A minibinder against a Gulosibacter methyltransferase

The surface this binder covers is a patch of helices and loops, with several acidic side chains and an arginine, on methylated-DNA--[protein]-cysteine S-methyltransferase from Gulosibacter.

Target sequence: MTGLRRIETTFGELGLEATDAGLTRLWLPGSLPLGFGSLAGSAAQERHLDQAERELREYFAGEREQFTVTLDWSQATSGFTGEVQRALAEIPYGQTCSYGEMADRLGHPRAARAVGTACSKNPLPIFSACHRVVKSDGSVGFYGGGEAMKHELLELEERVIGQR

Starting binder, 66 residues long: SRRRRAYIARLRRKARRLRRLMRIAARRIRDGRDSERYRRIYRRLRRRYGWFRWSLRYELKELAAQ

This is the structural model for those sequences.
Amino acid sequence: MTGLRRIETTFGELGLEATDAGLTRLWLPGSLPLGFGSLAGSAAQERHLDQAERELREYFAGEREQFTVTLDWSQATSGFTGEVQRALAEIPYGQTCSYGEMADRLGHPRAARAVGTACSKNPLPIFSACHRVVKSDGSVGFYGGGEAMKHELLELEERVIGQR
Amino acid sequence: SRRRRAYIARLRRKARRLRRLMRIAARRIRDGRDSERYRRIYRRLRRRYGWFRWSLRYELKELAAQ
Repeated sequence: MTGLRRIETTFGELGLEATDAGLTRLWLPGSLPLGFGSLAGSAAQERHLDQAERELREYFAGEREQFTVTLDWSQATSGFTGEVQRALAEIPYGQTCSYGEMADRLGHPRAARAVGTACSKNPLPIFSACHRVVKSDGSVGFYGGGEAMKHELLELEERVIGQR
Repeated sequence: SRRRRAYIARLRRKARRLRRLMRIAARRIRDGRDSERYRRIYRRLRRRYGWFRWSLRYELKELAAQ
């Protein structure tokens, strides 16, 4: 049994899913399932969803650089794909790396395409920062919410870092 | 470890390359030609350079802690 929440943000409507253990899924604008709506969960699930919603609003407002909500990876793909998806959370706010550079960090320097695939299947975008992985020439590349959204997230982070 | 040191060496080479490219972009901005384009290039390079600098600090700390 999972809790579901639909939230409205300045970047559009997002969907969230939580188990008792934590957040399992975020749907970006344009990828919400048809008919998606909020569904009340257990008290633990509602706490995770409340925290996720609060932290996302702070992030979009430029007021949060790191997330503290618990992510539940138990249903995520195992192997290299899952390893990439968890490692995306390690890319610091306001910074980017290329697909090949992430592959190299994970010990598989020739696996850039597999990194791209893992990013496209990331169940927890924003919390795990696939938007911070870019092409080697610096162009944004694929993003589940569209390249425009990926660009906007990077610009938000750059703007916040620049005001420090 | 030998693998960590090899990775550190690769990070250093890439960081130096990115810093050189940033210096080139900064000169183009100062020259006044196509300044907005080169400001965008500079910002993209800076984001990449930051990740390499952060990664180097992390890996060097891990190496020293062995």

At the start, binder arginines form salt bridges with the target's Glu101, Asp104 and Glu158, while aromatic side chains and the binder's Glu59 meet the target's Arg105. All structures and outcomes here come from a computer model, with nothing measured in a laboratory. Each design edits the best binder so far, called the reference, and is compared with it.

Problem: What happens with phenylalanine in place of Trp54 and tyrosine in place of Glu59?

Solution: Predicted binding is far weaker. Trp54 rests against the target's Pro92 and Arg105, and Glu59 pairs with that same arginine. The edited binder cannot be placed reliably. A smaller ring, a lost charge or both may be responsible.

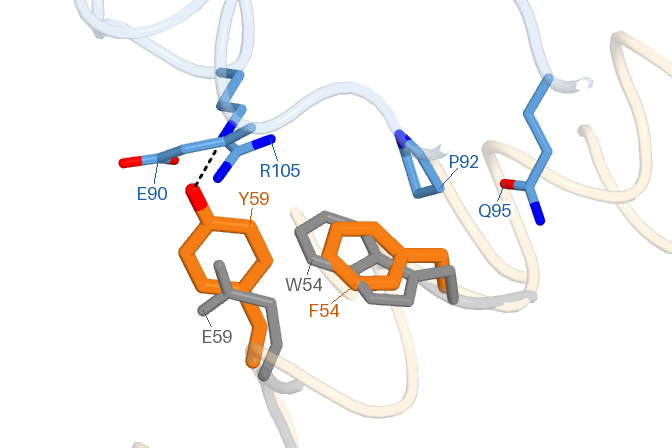
Phenylalanine in place of Trp54 and tyrosine in place of Glu59 near target Pro92 and Arg105, with old side chains gray, new ones orange and target residues blue. Here and below, any dashes link polar atoms that lie close in one sampled model; the text follows the consensus of the predictions, so the two can differ.

Problem: How does leucine in place of Arg46 fare?

Solution: The design ranks lower. Arg46 forms a salt bridge with the target's Glu158, and with leucine the binding arrangement becomes uncertain. A hydrocarbon side chain probably makes a poor partner for that carboxylate.

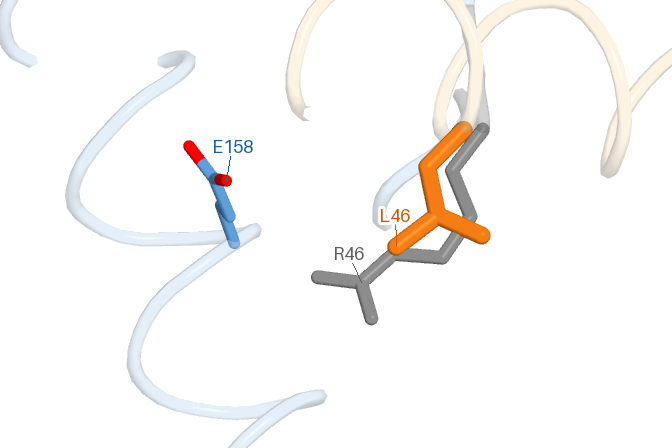
Leucine in place of Arg46, beside target Glu158.

Problem: What follows from lysine in place of Arg10 and tyrosine in place of Glu59?

Solution: The predicted effect is negative. The original residues form salt bridges with the target's Asp104 and Arg105, respectively, and their replacements yield no dependable complex. Lysine keeps the charge with less reach, while tyrosine is neutral; either could matter.

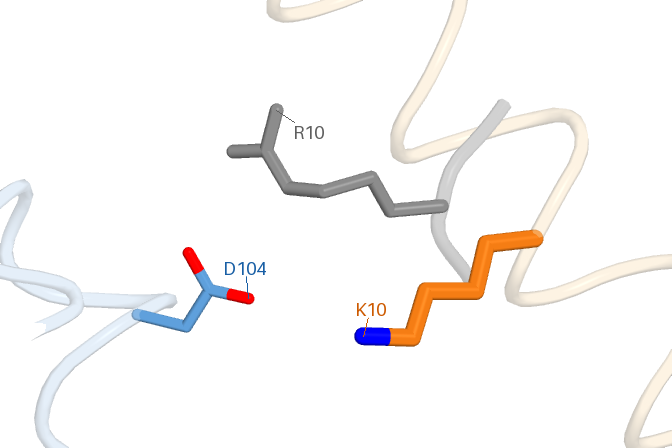
Lysine in place of Arg10, beside target Asp104.

Problem: What does glutamate in place of Tyr58 do?

Solution: This design is expected to be a much stronger binder and becomes the reference. Both side chains only graze the target's Arg105, but the binder's Ser55 gains a hydrogen bond to it. Extra negative charge near the arginine plausibly helps, though the contacts hardly explain so large a gain.

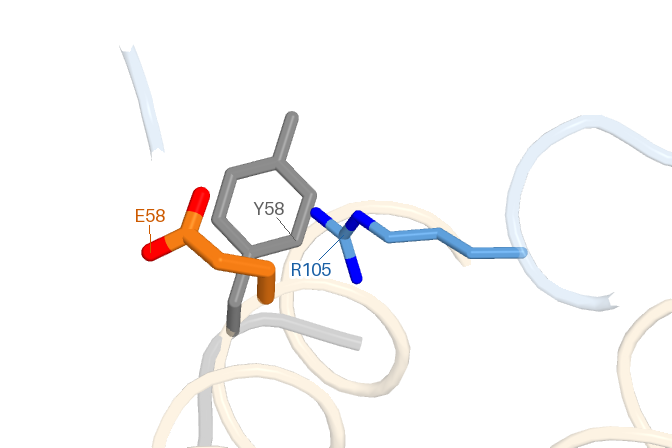
Glutamate in place of Tyr58, near target Arg105.

Problem: With Glu58 carried forward, how does lysine in place of Ser55 compare?

Solution: It ranks far lower. Serine hydrogen-bonds to the target's Arg105, whereas lysine leaves the binder's position unresolved. A long, positive side chain may crowd and repel the arginine at such close range.

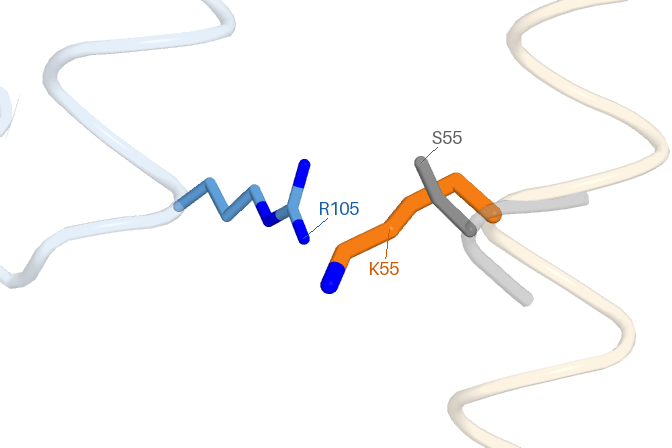
Lysine in place of Ser55, beside target Arg105.

Problem: What comes of lysine in place of Arg47 and glutamate in place of Gly50?

Solution: The design is far inferior by the score. Arg47 lies across the target's Gln95 and Thr96, shares a backbone hydrogen bond with that threonine and pairs with target Glu158. Gly50 just brushes target Gln95. No convincing fit emerges after the edits, perhaps because lysine lacks arginine's broad tip or glutamate needs too much room.

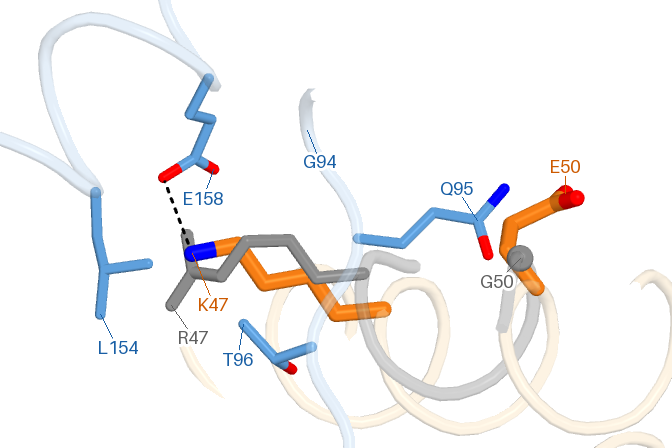
Lysine in place of Arg47 and glutamate in place of Gly50, with target Gln95, Thr96 and Glu158.

Problem: What is the effect of phenylalanine in place of Trp51 and glutamate in place of Gln66?

Solution: Predicted binding is about the same, and the reference stays. Phenylalanine retains the backbone hydrogen bond to target Gln95 and the packing against target Thr96 and Cys97, but trades the target's Glu101 and Arg105 for Ile91. The binder's Glu59 loses its salt bridge, and position 66 has no lasting contact either way. The smaller aromatic ring seems adequate.

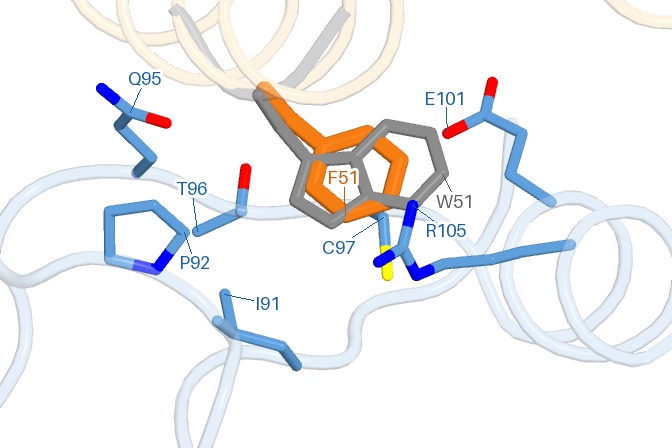
Phenylalanine in place of Trp51, among target Ile91, Thr96, Cys97, Glu101 and Arg105.

Problem: How do tyrosine in place of Arg46 and glutamate in place of Arg47 fare?

Solution: The predicted effect is strongly negative. Both arginines pair with the target's Glu158, and without them the model cannot settle on a complex. Removing their positive charges and facing an acid with another acid is a likely cause.

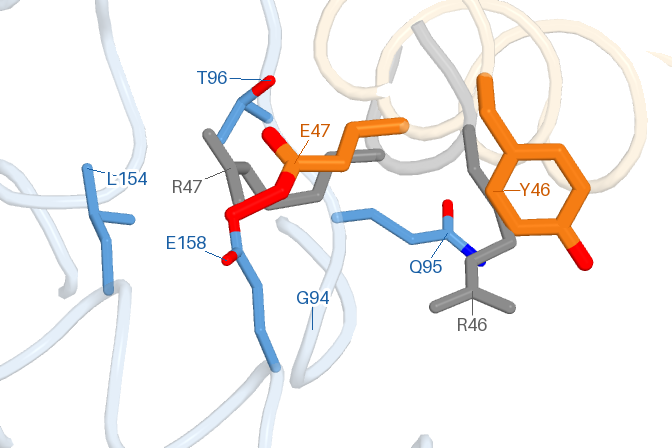
Tyrosine in place of Arg46 and glutamate in place of Arg47, with target Gln95, Thr96 and Glu158.

Problem: What happens with leucine in place of Arg48 and alanine in place of Glu59?

Solution: A much weaker binder is expected. Leucine still touches target Cys97 and adds target Gly138, but the salt bridges from Arg48 to target Glu101 and from Glu59 to target Arg105 disappear. The binder's Trp51 and Ser55 also release that arginine. New packing of Lys14 against target Glu101 and Arg44 against target Ser139 apparently cannot compensate.

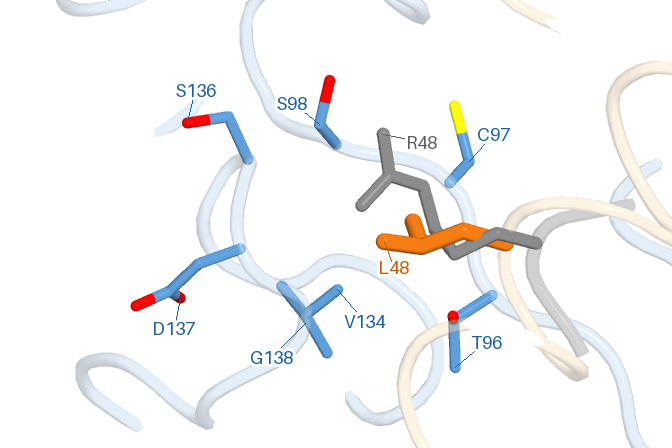
Leucine in place of Arg48, near target Cys97 and Gly138.

Problem: Where do leucine in place of Tyr49 and phenylalanine in place of Trp51 leave the design?

Solution: It ranks about level, and neither edit is kept. Position 49 has no stable partner on the target before or after. Phenylalanine again settles against the target's Ile91, Thr96 and Cys97, and the binder's Glu59 again loses its salt bridge, suggesting that this pairing is dispensable here.

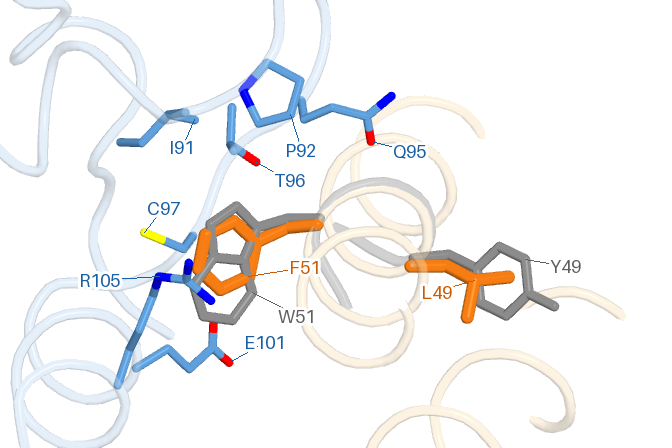
Leucine in place of Tyr49 and phenylalanine in place of Trp51, with target Ile91, Thr96 and Cys97.

Problem: What follows from glutamate in place of Arg10 and leucine in place of Lys14?

Solution: Predicted binding is much weaker. Arg10 pairs with target Asp104, and Lys14 lightly touches target Glu101; the edited binder finds no well-defined seat. The first helix probably needs positive charge opposite these acids, though the edits' effects cannot be separated.

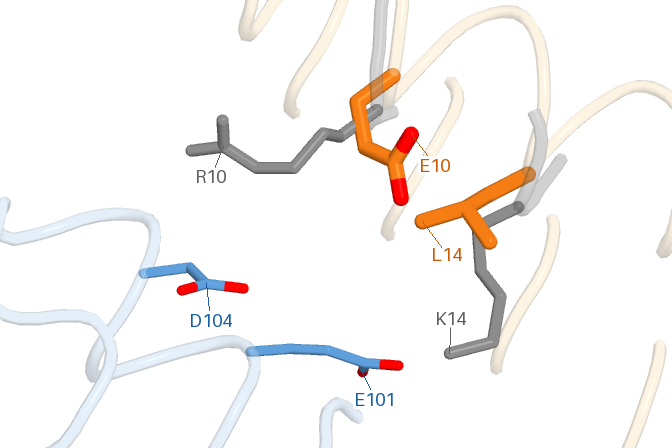
Glutamate in place of Arg10 and leucine in place of Lys14, with target Glu101 and Asp104.

Problem: What comes of glutamate in place of Ala15 and alanine in place of Ser55?

Solution: The design is superior by the score and becomes the reference. Neither residue at position 15 engages the target consistently, and alanine gives up serine's hydrogen bond to target Arg105 for a glancing touch. That bond thus seems unnecessary, and small size may matter more at 55. Alanine also favors helices, but the contacts leave the gain unexplained.

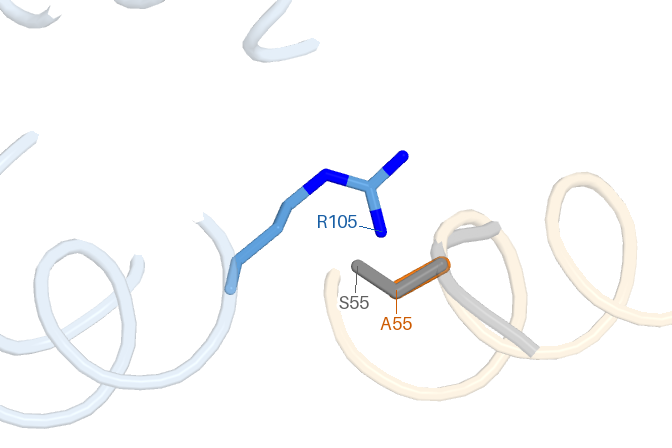
Alanine in place of Ser55, beside target Arg105.

Problem: How do glutamine in place of Ala25 and valine in place of Ser35 compare?

Solution: The predicted effect is roughly neutral, so the reference stands. Neither position holds on to the target with its old or new side chain, which probably explains the indifference.

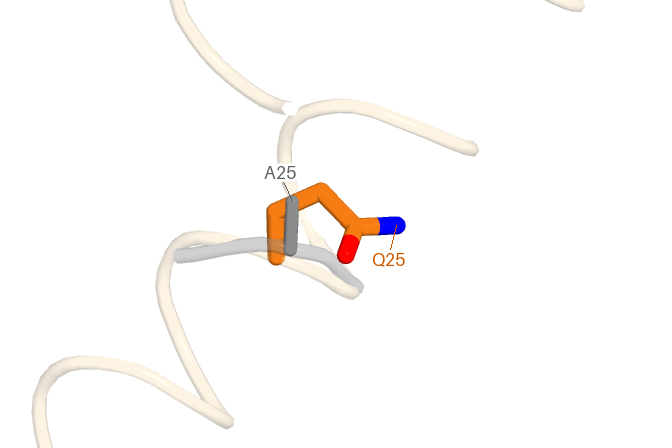
Glutamine in place of Ala25, with no target residue near enough to draw.

Problem: What happens with histidine in place of Phe52 and lysine in place of Glu62?

Solution: Predicted binding is stronger, and both edits enter the reference. Histidine keeps phenylalanine's packing against target Glu101 and adds a hydrogen bond, while the binder's Lys14 gains a salt bridge to the same acid. Glu62 has no regular partner, whereas Lys62 sits near the like-charged target Arg105. The polar ring seems the likelier benefit, but neither edit is tested alone.

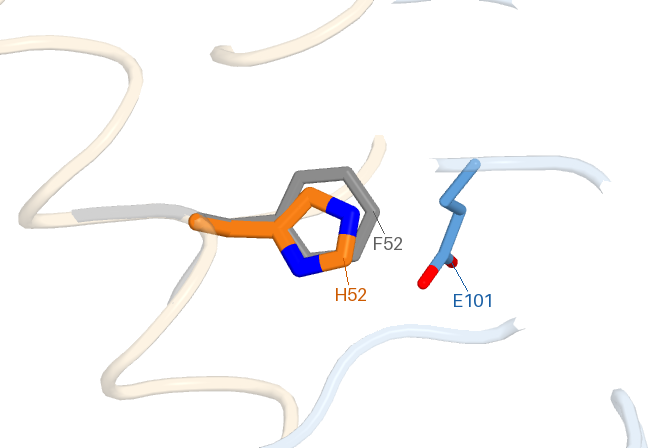
Histidine in place of Phe52, beside target Glu101.

Problem: What is the effect of proline in place of Arg10 and asparagine in place of Arg43?

Solution: The design ranks far lower. Arg10 supplies the salt bridge to target Asp104, and Arg43 leans on target Glu158. The new complex is too uncertain to read. Both edits remove positive charge near acids, and proline may also distort the first helix.

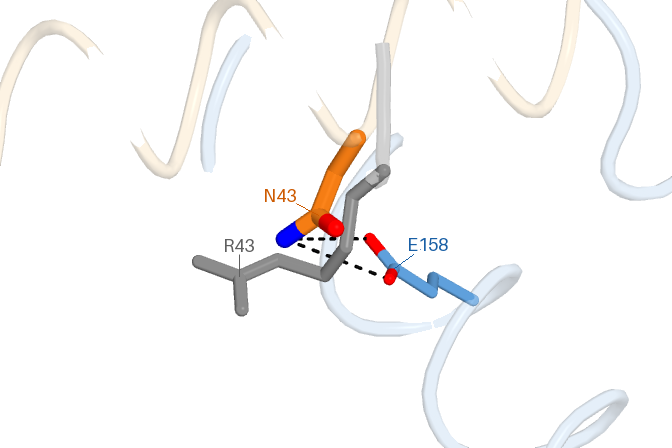
Asparagine in place of Arg43, beside target Glu158.

Problem: How do tryptophan in place of Arg44 and histidine in place of Arg47 fare?

Solution: By the score, the design is far inferior. Tryptophan keeps the contact with target Gly138 and adds target Asp137. Histidine preserves the packing against target Gln95 and Thr96 and the backbone bond, but meets target Glu158 through packing and a hydrogen bond instead of a salt bridge. Losing that charge pair may be costly, although the bulky tryptophan could contribute.

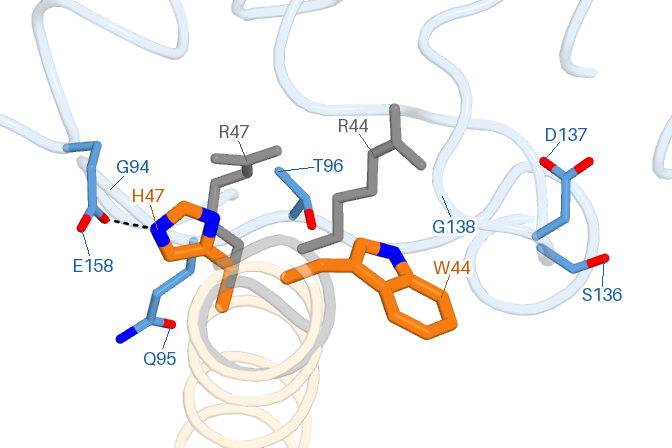
Tryptophan in place of Arg44 and histidine in place of Arg47, with target Thr96, Asp137, Gly138 and Glu158.

The best design overall has glutamate in place of both Ala15 and Tyr58, histidine in place of Phe52, alanine in place of Ser55 and lysine in place of Glu62. It ranks far higher than the start, and its interface is predicted with confidence.

Final sequence: SRRRRAYIARLRRKERRLRRLMRIAARRIRDGRDSERYRRIYRRLRRRYGWHRWALREELKKLAAQ

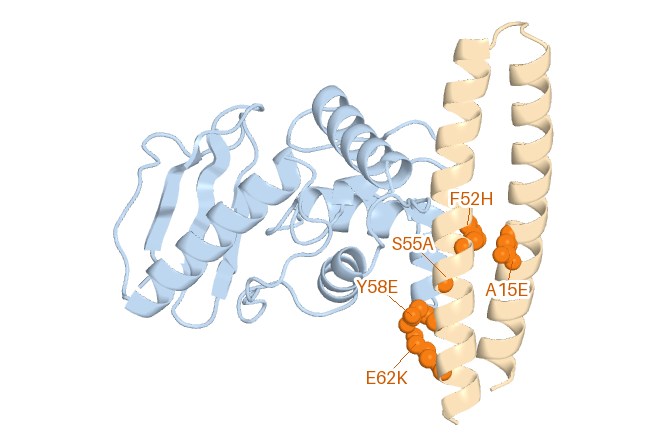
The final complex, with the target pale blue, the binder pale orange and side chains that differ from the start as orange spheres.

The predictions favor positive side chains opposite the target's acids: binder Arg10 at Asp104, binder Lys14 and Arg48 at Glu101, and binder Arg46 and Arg47 at Glu158. Of these, only Arg46 is tested alone. They also favor aromatic packing, with tryptophan or phenylalanine at binder position 51 over target Thr96 and Cys97, and probably tryptophan at 54 and a hydrogen-bonding ring at 52.

Near the target's Arg105, the predictions favor glutamate at binder position 58 and a small residue at 55. They argue against lysine at 55, against neutral or acidic replacements for the salt-bridging arginines and, less certainly, against proline within the first helix.